The binder, an antibody Fv, covered a largely helical surface on a rhodanese domain-containing protein from Campylobacterota. One part of this surface presented a proline, a tyrosine and a glutamate flanked by loop residues, and another set a tyrosine among basic side chains. All structures and outcomes here were computed, with no affinity measurements behind them.

Target sequence: MFLKDEWTQEELFRNKKILEKEGIKVVVIDTILKPLETIETITYNPYEMNNYPKNTVFVFYCDTGKTTKERIGYYRKKFPNYKCVSLKGGRAYFRPNFQLSDDE

Starting design: VH: QITLKESGPTLVKPTQTLTLTCTFSGFSVSTPNLVLSWIRQPPGKALEWLALITAKDIKINNPSLKSRLTVTKDTSKNQVVLTMTNMDPVDTATYYCARSYGASGFDYWGQGTLVTVSS VL: DIQMTQSPSSLSTSVGDRVTITCRASQGIYFVLAWYQQKPGKAPKLLIYEASNLQSGVASRFSGSGSGTDFTFTISSLQPEDVATYFCQQSADTPLTFGQGTKLEIK

Backbone model:
Amino acid sequence: MFLKDEWTQEELFRNKKILEKEGIKVVVIDTILKPLETIETITYNPYEMNNYPKNTVFVFYCDTGKTTKERIGYYRKKFPNYKCVSLKGGRAYFRPNFQLSDDE
Amino acid sequence: QITLKESGPTLVKPTQTLTLTCTFSGFSVSTPNLVLSWIRQPPGKALEWLALITAKDIKINNPSLKSRLTVTKDTSKNQVVLTMTNMDPVDTATYYCARSYGASGFDYWGQGTLVTVSS
Amino acid sequence: DIQMTQSPSSLSTSVGDRVTITCRASQGIYFVLAWYQQKPGKAPKLLIYEASNLQSGVASRFSGSGSGTDFTFTISSLQPEDVATYFCQQSADTPLTFGQGTKLEIK
Repeated sequence: MFLKDEWTQEELFRNKKILEKEGIKVVVIDTILKPLETIETITYNPYEMNNYPKNTVFVFYCDTGKTTKERIGYYRKKFPNYKCVSLKGGRAYFRPNFQLSDDE
Repeated sequence: QITLKESGPTLVKPTQTLTLTCTFSGFSVSTPNLVLSWIRQPPGKALEWLALITAKDIKINNPSLKSRLTVTKDTSKNQVVLTMTNMDPVDTATYYCARSYGASGFDYWGQGTLVTVSS
Repeated sequence: DIQMTQSPSSLSTSVGDRVTITCRASQGIYFVLAWYQQKPGKAPKLLIYEASNLQSGVASRFSGSGSGTDFTFTISSLQPEDVATYFCQQSADTPLTFGQGTKLEIK
């Protein structure tokens, strides 16, 4: 499998920066109706999510990351034209003041 | 305060077209990720989902009824309208509108309106 | 279409008892299941969404679990105001479908 099942918060911030420079959207999906601080989140909405540009990456989060990790196979079946990843640690371990190192 | 209210006729004759309006207060029908559904419940029976419309105007009807159903959204009036053609006595039910965010559960419902179909 | 089968169809028990209601889907719905309470003459009230998430403002005695096809709804200690009919509902695929309900009464 080329795509990882999980990204850490650092991987999310780094990959979002890289991919968006290449014109690829990274969308953080809230599965628990509890937004993250310091990053835009979109409520899980399967009726509309197939309308995102092809190659969009969906990063799903729950409270601790366990549920969305377990469900990654379902998300990939539901959104076959998109890359689907779970946020490791979920909302509970999300650090709102996290910043990437600026080293290249 | 969030409310949903169904309005329309309570008595309809067989073959007539039913038009029901859901009026929303306390939130906009244009709210991102919002899904608005029509659901009915025949007396003493299970709930049956009829149709949904999303904030981005994606519409999905129950396939068992799809040719009879039309759902539209009027953003200026903050309303959703259900049209159901060729009514029959088996369509007698309480009709609800309800909202959800995406595929989460329906967190707010209207009080419902009983529609009786008889000669 | 995905059929939702609830068990039992009715249940009579005592205040303070633990109540368990099950819901089975005819095919896999993963986690995309909600539980509702409905009292006579009233619209349903959402209790649980996505199998296990408690809706805001709902008492902590209500809980849900399960995934795939088999789901459980629990009231840890039955209260008099919990007399109602309880429904499950899947949102994994359209048409969205509801269970037939479980009527809960107090002895």

Numbering is sequential along each chain rather than by an antibody scheme. Binder residues carry the prefix VH or VL, and all others belong to the target.

At the start, VH V35 and VH L52 rested against target Y47, while VH T54 and the backbone of VH A55 and VH K56 hydrogen-bonded to target E48. The light chain's CDR-L1 loop gathered around target Y74, with salt bridges from VL E50 to target R71 and from VL D93 to target K78. Each variant was compared with its parent, the best design up to that point.

## Variant 1

VL E50Q/L96Y ranked worse than the starting design. In CDR-L2, VL E50 had paired with target R71, and glutamine removed the charge needed for that salt bridge. In CDR-L3, VL L96 had only grazed target Y47, and tyrosine added bulk there. The variant could not be placed reliably, so either edit may have been responsible.

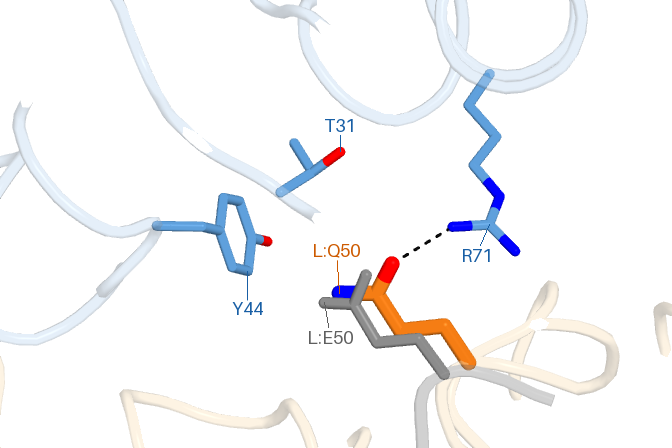
VL E50Q is shown with the old side chain in gray, the new one in orange, and target T31, Y44 and R71 in blue. The close-ups each come from a single predicted structure, whose polar contacts are dashed; the text follows the consensus of the predictions, so the two can differ.

## Variant 2

VL F31D/T94V left predicted binding about the same and was not kept. In CDR-L1, VL F31 had lain against target R71, Y74 and Y75. Aspartate exchanged that packing for a salt bridge to R71, possibly an even trade, while VL V32 lost contact with target Y74. VL position 94, in CDR-L3, just brushed target Y47 with either side chain.

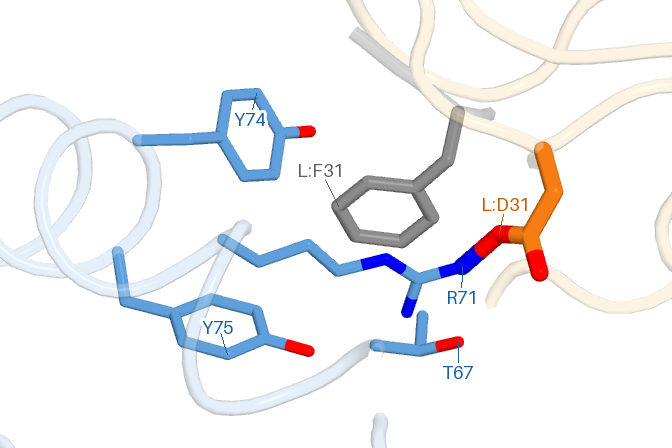
VL F31D is shown with target T67, R71, Y74 and Y75.

## Variant 3

With VH T54Q and VL V32I, the modelled interaction got weaker. VH T54, in CDR-H2, had both packed against and hydrogen-bonded to target E48, and glutamine may have been too long to do the same. Isoleucine enlarged a CDR-L1 side chain already touching target Y74. No dependable pose emerged to show which mattered.

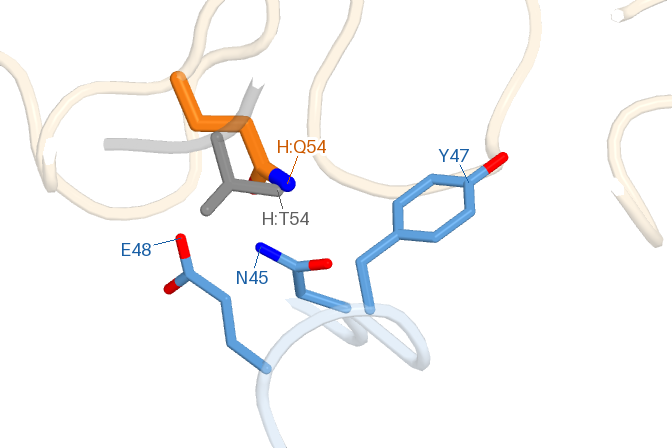
VH T54Q appears beside target N45, Y47 and E48.

## Variant 4

VH Y101Q with VL L96W was predicted to impair binding. VH Y101, in CDR-H3, had made glancing contact with target L33 and Y44, as VL L96 had with target Y47. The new contacts were uncertain. As in variant 1, an aromatic ring at VL position 96 may have lacked room, although removing the heavy-chain ring could also have hurt.

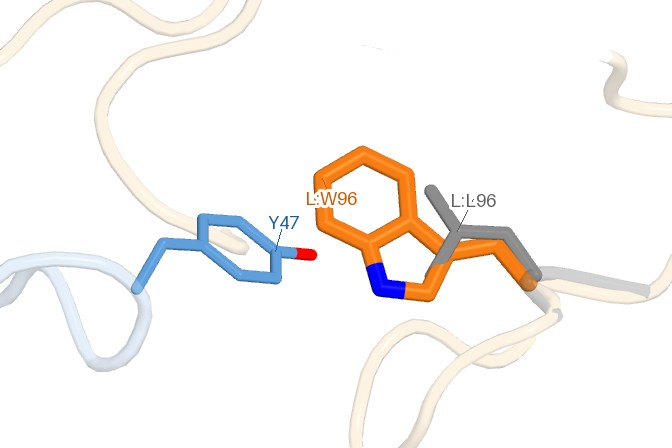
VL L96W is overlaid on the parent's pose beside target Y47.

## Variant 5

VH V35L/T54N ranked below the parent. VH V35, in CDR-H1, had supported the ring of target Y47, and VH T54 had held the neighbouring target E48. Leucine reaches farther than valine, and asparagine replaces a compact hydroxyl with an amide. Either might have disturbed a close fit, but the modelled complex was too uncertain to tell.

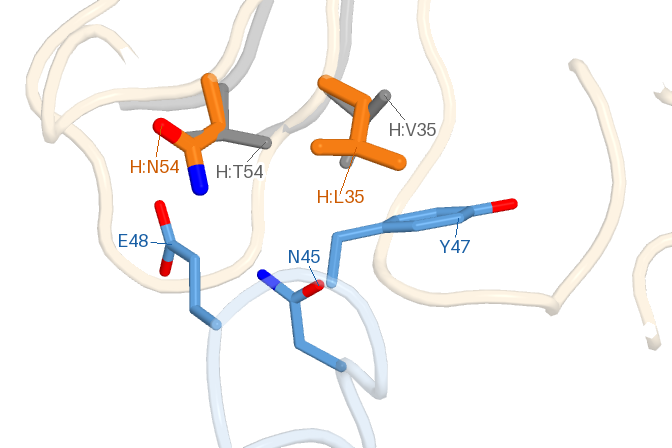
VH V35L/T54N is drawn with target N45, Y47 and E48.

## Variant 6

Combining VH G102Y with VL E50I was predicted to diminish binding. VH G102, in CDR-H3, had skirted the target from Y44 to Y47, where there may have been little space for a large side chain. Isoleucine, meanwhile, could not maintain the salt bridge from VL E50 to target R71. Without a trustworthy pose, both explanations remained inferences.

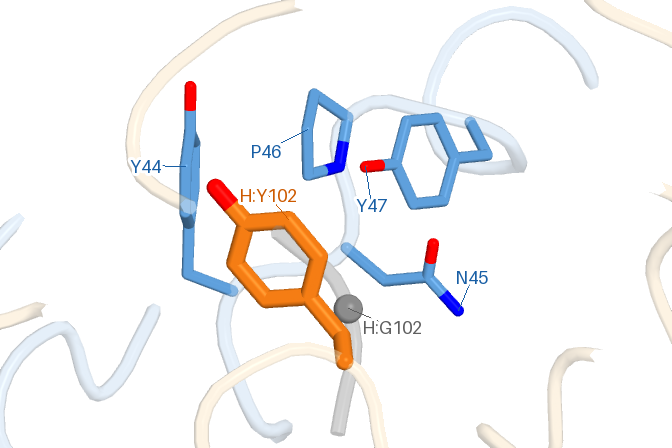
VH G102Y is shown alongside target Y44, N45, P46 and Y47.

## Variant 7

VH T54P with VL N53M weakened the modelled interaction. VL N53, in CDR-L2, had made no consistent target contact, which left the heavy-chain edit as the likelier cause. Proline lacks a hydroxyl for target E48 and might also have distorted the loop whose backbone bound that glutamate. The variant's position on the target was unresolved.

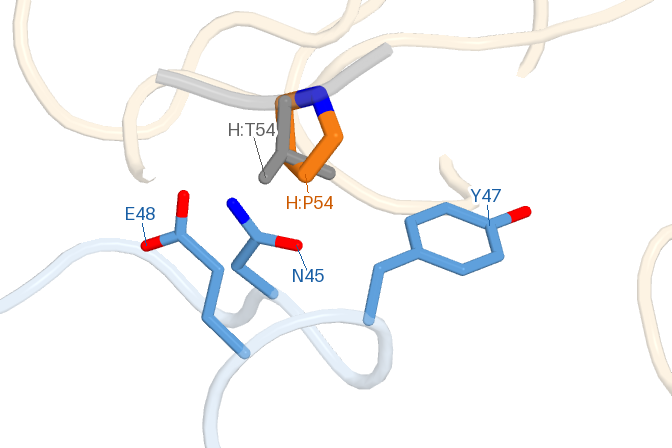
VH T54P appears with target N45, Y47 and E48.

## Variant 8

VL F31E/E50H ranked better and replaced the starting design as the parent. VL E31 gave up the phenylalanine's contacts with target Y74 and Y75, but formed a salt bridge to target R71 and a hydrogen bond to target T67. VL position 50 lost its own salt bridge, and the histidine hydrogen-bonded to the backbone of target T31.

Target R71 thus kept an acidic partner, which may explain why replacing VL E50 was tolerated here, unlike in variants 1 and 6. New hydrogen bonds also joined VH N33 to target N45 and the backbones of VH A103 and target Y44. Neither edit could be credited alone.

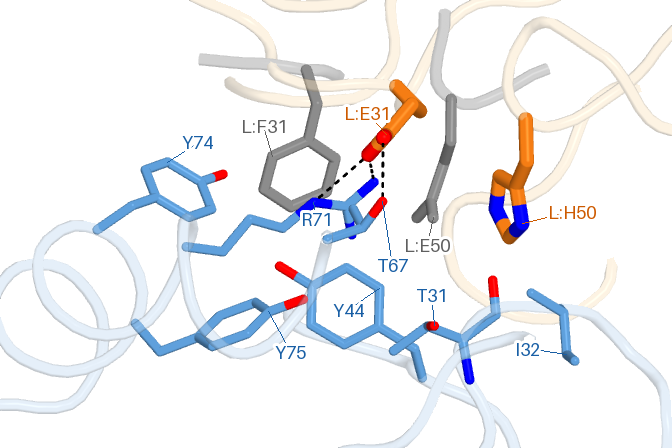
VL F31E/E50H is shown with target residues including T31, T67, R71 and Y74.

## Variant 9

VH V35T/VL L96M was predicted to bind less well than the new parent. Both positions had faced target Y47, the valine closely and the leucine marginally. Threonine has nearly the shape of valine, so its polarity may have been unwelcome beside the ring. No reliable structure was obtained, and an effect of the methionine could not be excluded.

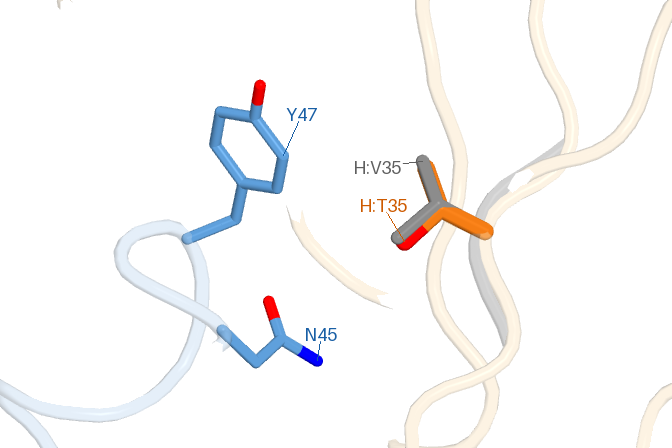
VH V35T is drawn next to target N45 and Y47.

## Variant 10

VH K56Y/A103L ranked far worse. VH K56, in CDR-H2, had packed against target E48 and bonded to it through the backbone. VH A103, in CDR-H3, had nestled against target Y44 and P46, close enough for a main-chain hydrogen bond with Y44. Larger side chains could have pushed either loop away, though the variant gave no credible pose to confirm this.

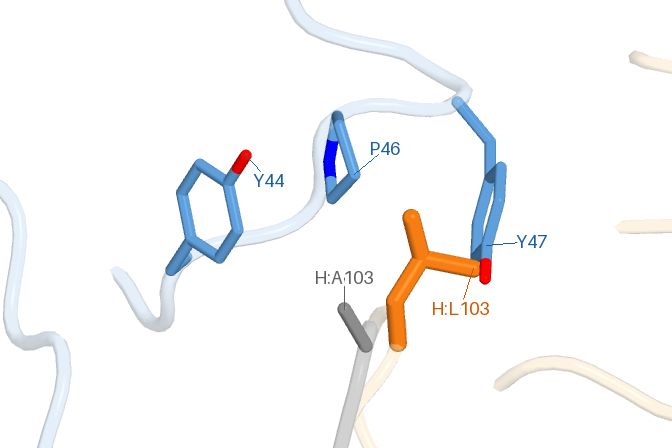
VH A103L is superimposed on the parent's pose with target Y44, P46 and Y47.

## Variant 11

VH I58V/A103D made no appreciable difference to the ranking, and the parent stayed. In CDR-H2, VH V58 packed against target E48, which isoleucine had only brushed. VH D103 lost the alanine's packing and backbone bond, lying loosely near target Y44, P46, R71 and Y74. Hydrogen bonds to target N45 and T67 disappeared while VL Y30 gained one to the backbone of target Y74, so gains and losses may have cancelled.

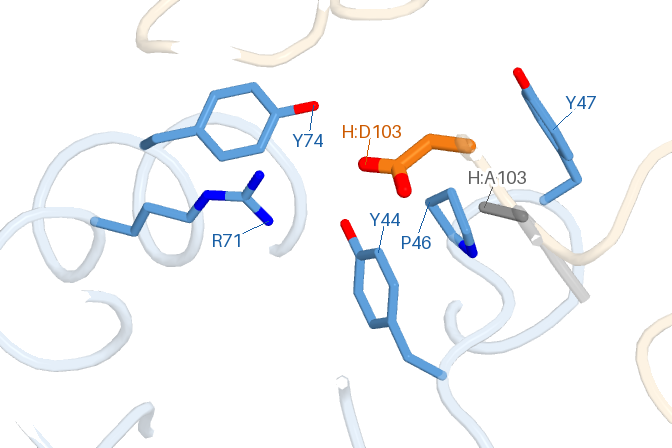
VH A103D is shown among target Y44, P46, Y47, R71 and Y74.

## Variant 12

VH T54S with VL Y49R ranked level with the parent and was not carried forward. Serine preserved the hydrogen bond and packing with target E48, suggesting that a small hydroxyl side chain offered what glutamine, asparagine and proline had not. At VL position 49, in the framework, arginine touched target L33 as tyrosine had. Elsewhere, the light chain gained contacts with target Y47 and lost those with target T67 and T31.

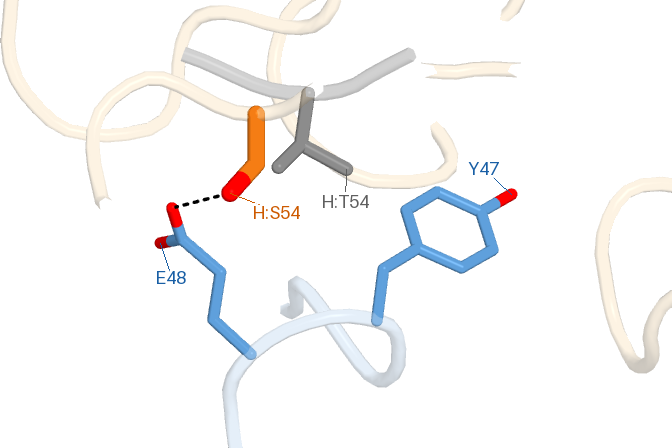
VH T54S appears beside target Y47 and E48.

## Variant 13

VH N33G with VL H50E was predicted to boost binding, and both edits were kept. In CDR-H1, glycine surrendered the asparagine's packing against target T43 and its side-chain hydrogen bond to target N45. VL E50 traded the histidine's bond to target T31 for the original salt bridge with target R71.

VH I58 also settled against target E48, and VH Y101 against target L33. Together with the restored charge pair, this may have outweighed the lost bonds and a potentially repulsive approach of VL E31 to target E70. The two edits' contributions were not separated.

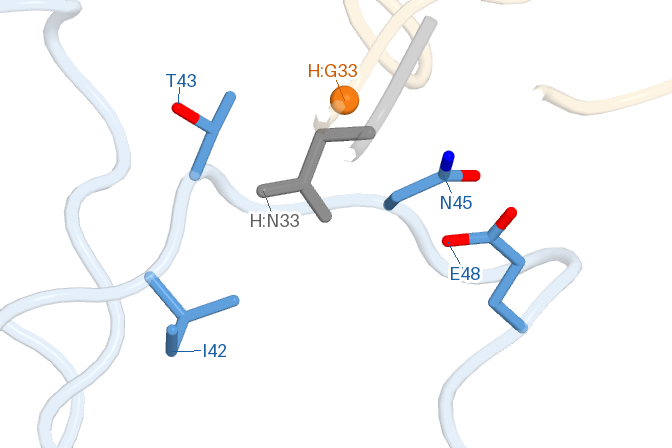
VH N33G is drawn with target I42, T43, N45 and E48.

## Variant 14

The modelled interaction became much weaker with VH L52F and VL Y30L. VH L52, in CDR-H2, had pressed against target Y47, and VL Y30, in CDR-L1, against target R71 and Y74. Phenylalanine may have crowded the first site, while leucine offered the second a smaller surface with no ring. The new contacts could not be established.

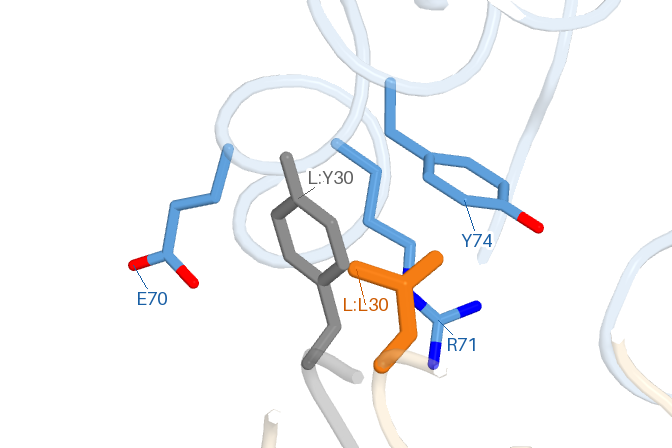
VL Y30L is shown near target E70, R71 and Y74.

## Variant 15

VH A103D alone strengthened the modelled interaction and entered the parent. Alanine had simply touched target P46. Aspartate kept that contact, hydrogen-bonded to target Y44 and Y74, and formed a salt bridge with target R71. A short carboxylate appeared well suited to this cluster of hydrogen-bond donors and positive charge. VL V32 also regained target Y74, and VL E31 no longer sat close to target E70.

The same edit had made only loose contacts in variant 11, alongside VH N33, VH V58 and VL H50. Its value therefore seemed to depend on the surrounding residues.

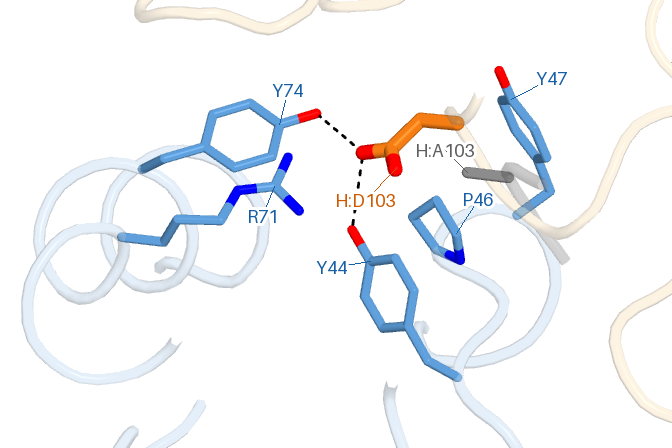
VH A103D appears with target Y44, P46, Y47, R71 and Y74.

## Variant 16

VH I58Y with VL A92D ranked worse, although both new side chains added contacts. VH Y58 reached target N51 as well as E48. VL D92, in CDR-L3, retained the backbone bond to target K78 and gained a salt bridge to target K77. However, target R71 lost its salt bridge with VH D103 and its packing with VL E31, so gains at the edges may have come at the expense of the centre.

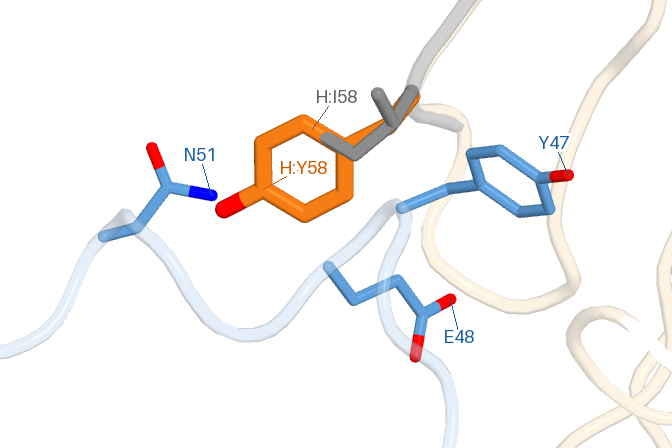
VH I58Y is drawn beside target Y47, E48 and N51.

## Variant 17

VH Y101W with VL E31F was predicted to improve binding, and both edits were retained. Tryptophan lay against target L33 as tyrosine had, offering it a broader ring. Phenylalanine returned to VL position 31, giving up a salt bridge but packing against target Y74 as well as R71.

Better nonpolar burial may explain the result, though neither edit was tested alone. The gain came despite the loss of the salt bridge from VH D103 to target R71 and the backbone bond from VH G33 to target N45.

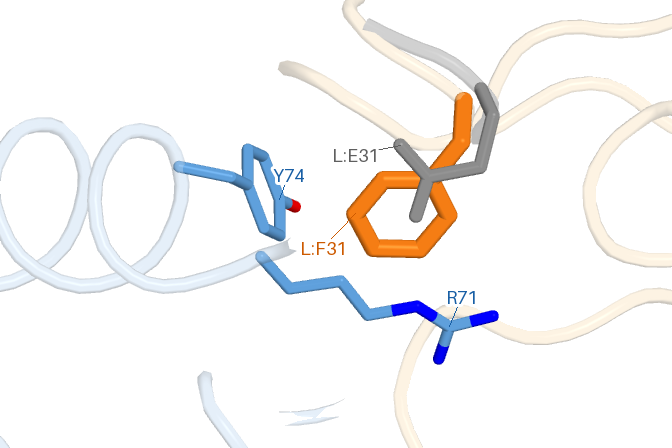
VL E31F is shown with target R71 and Y74.

## The resulting design

Variant 17 was the best overall and ranked far better than the start. Its net edits were VH N33G/Y101W/A103D, the light chain having returned to its starting sequence.

Final design: VH: QITLKESGPTLVKPTQTLTLTCTFSGFSVSTPGLVLSWIRQPPGKALEWLALITAKDIKINNPSLKSRLTVTKDTSKNQVVLTMTNMDPVDTATYYCARSWGDSGFDYWGQGTLVTVSS VL: DIQMTQSPSSLSTSVGDRVTITCRASQGIYFVLAWYQQKPGKAPKLLIYEASNLQSGVASRFSGSGSGTDFTFTISSLQPEDVATYFCQQSADTPLTFGQGTKLEIK

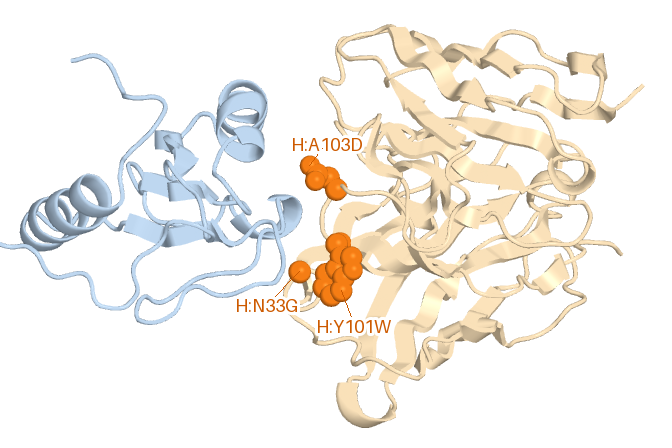
The whole final complex is shown with the target in pale blue, the binder in pale orange, and the side chains that differ from the start as orange spheres.

## What the predictions favored

Around target Y47 and E48, the predictions favored a compact fit: modest aliphatic side chains at VH V35 and VH L52 for the ring, and threonine or serine at VH position 54, supported by the loop backbone, for the carboxylate. Target L33 was well served by a large aromatic at VH position 101. In the right context, aspartate at VH position 103 linked target Y44 and Y74, the only benefit traced to a single edit.

Target R71 had an acidic partner in every parent, ultimately VL E50. Aromatics at VL positions 30 and 31 covered the surface around target Y74, although position 31 also accepted an acid, and the backbone of VL A92 held target K78.

The evidence on what to avoid came from paired edits and was less certain. The predictions disfavored leaving target R71 without a countercharge, removing the hydroxyl at VH position 54 or the ring at VL position 30, and making VH position 35 polar. They also disfavored bulkier hydrophobic or aromatic side chains at VH positions 35, 52, 56, 58, 102 and 103 and at VL position 96.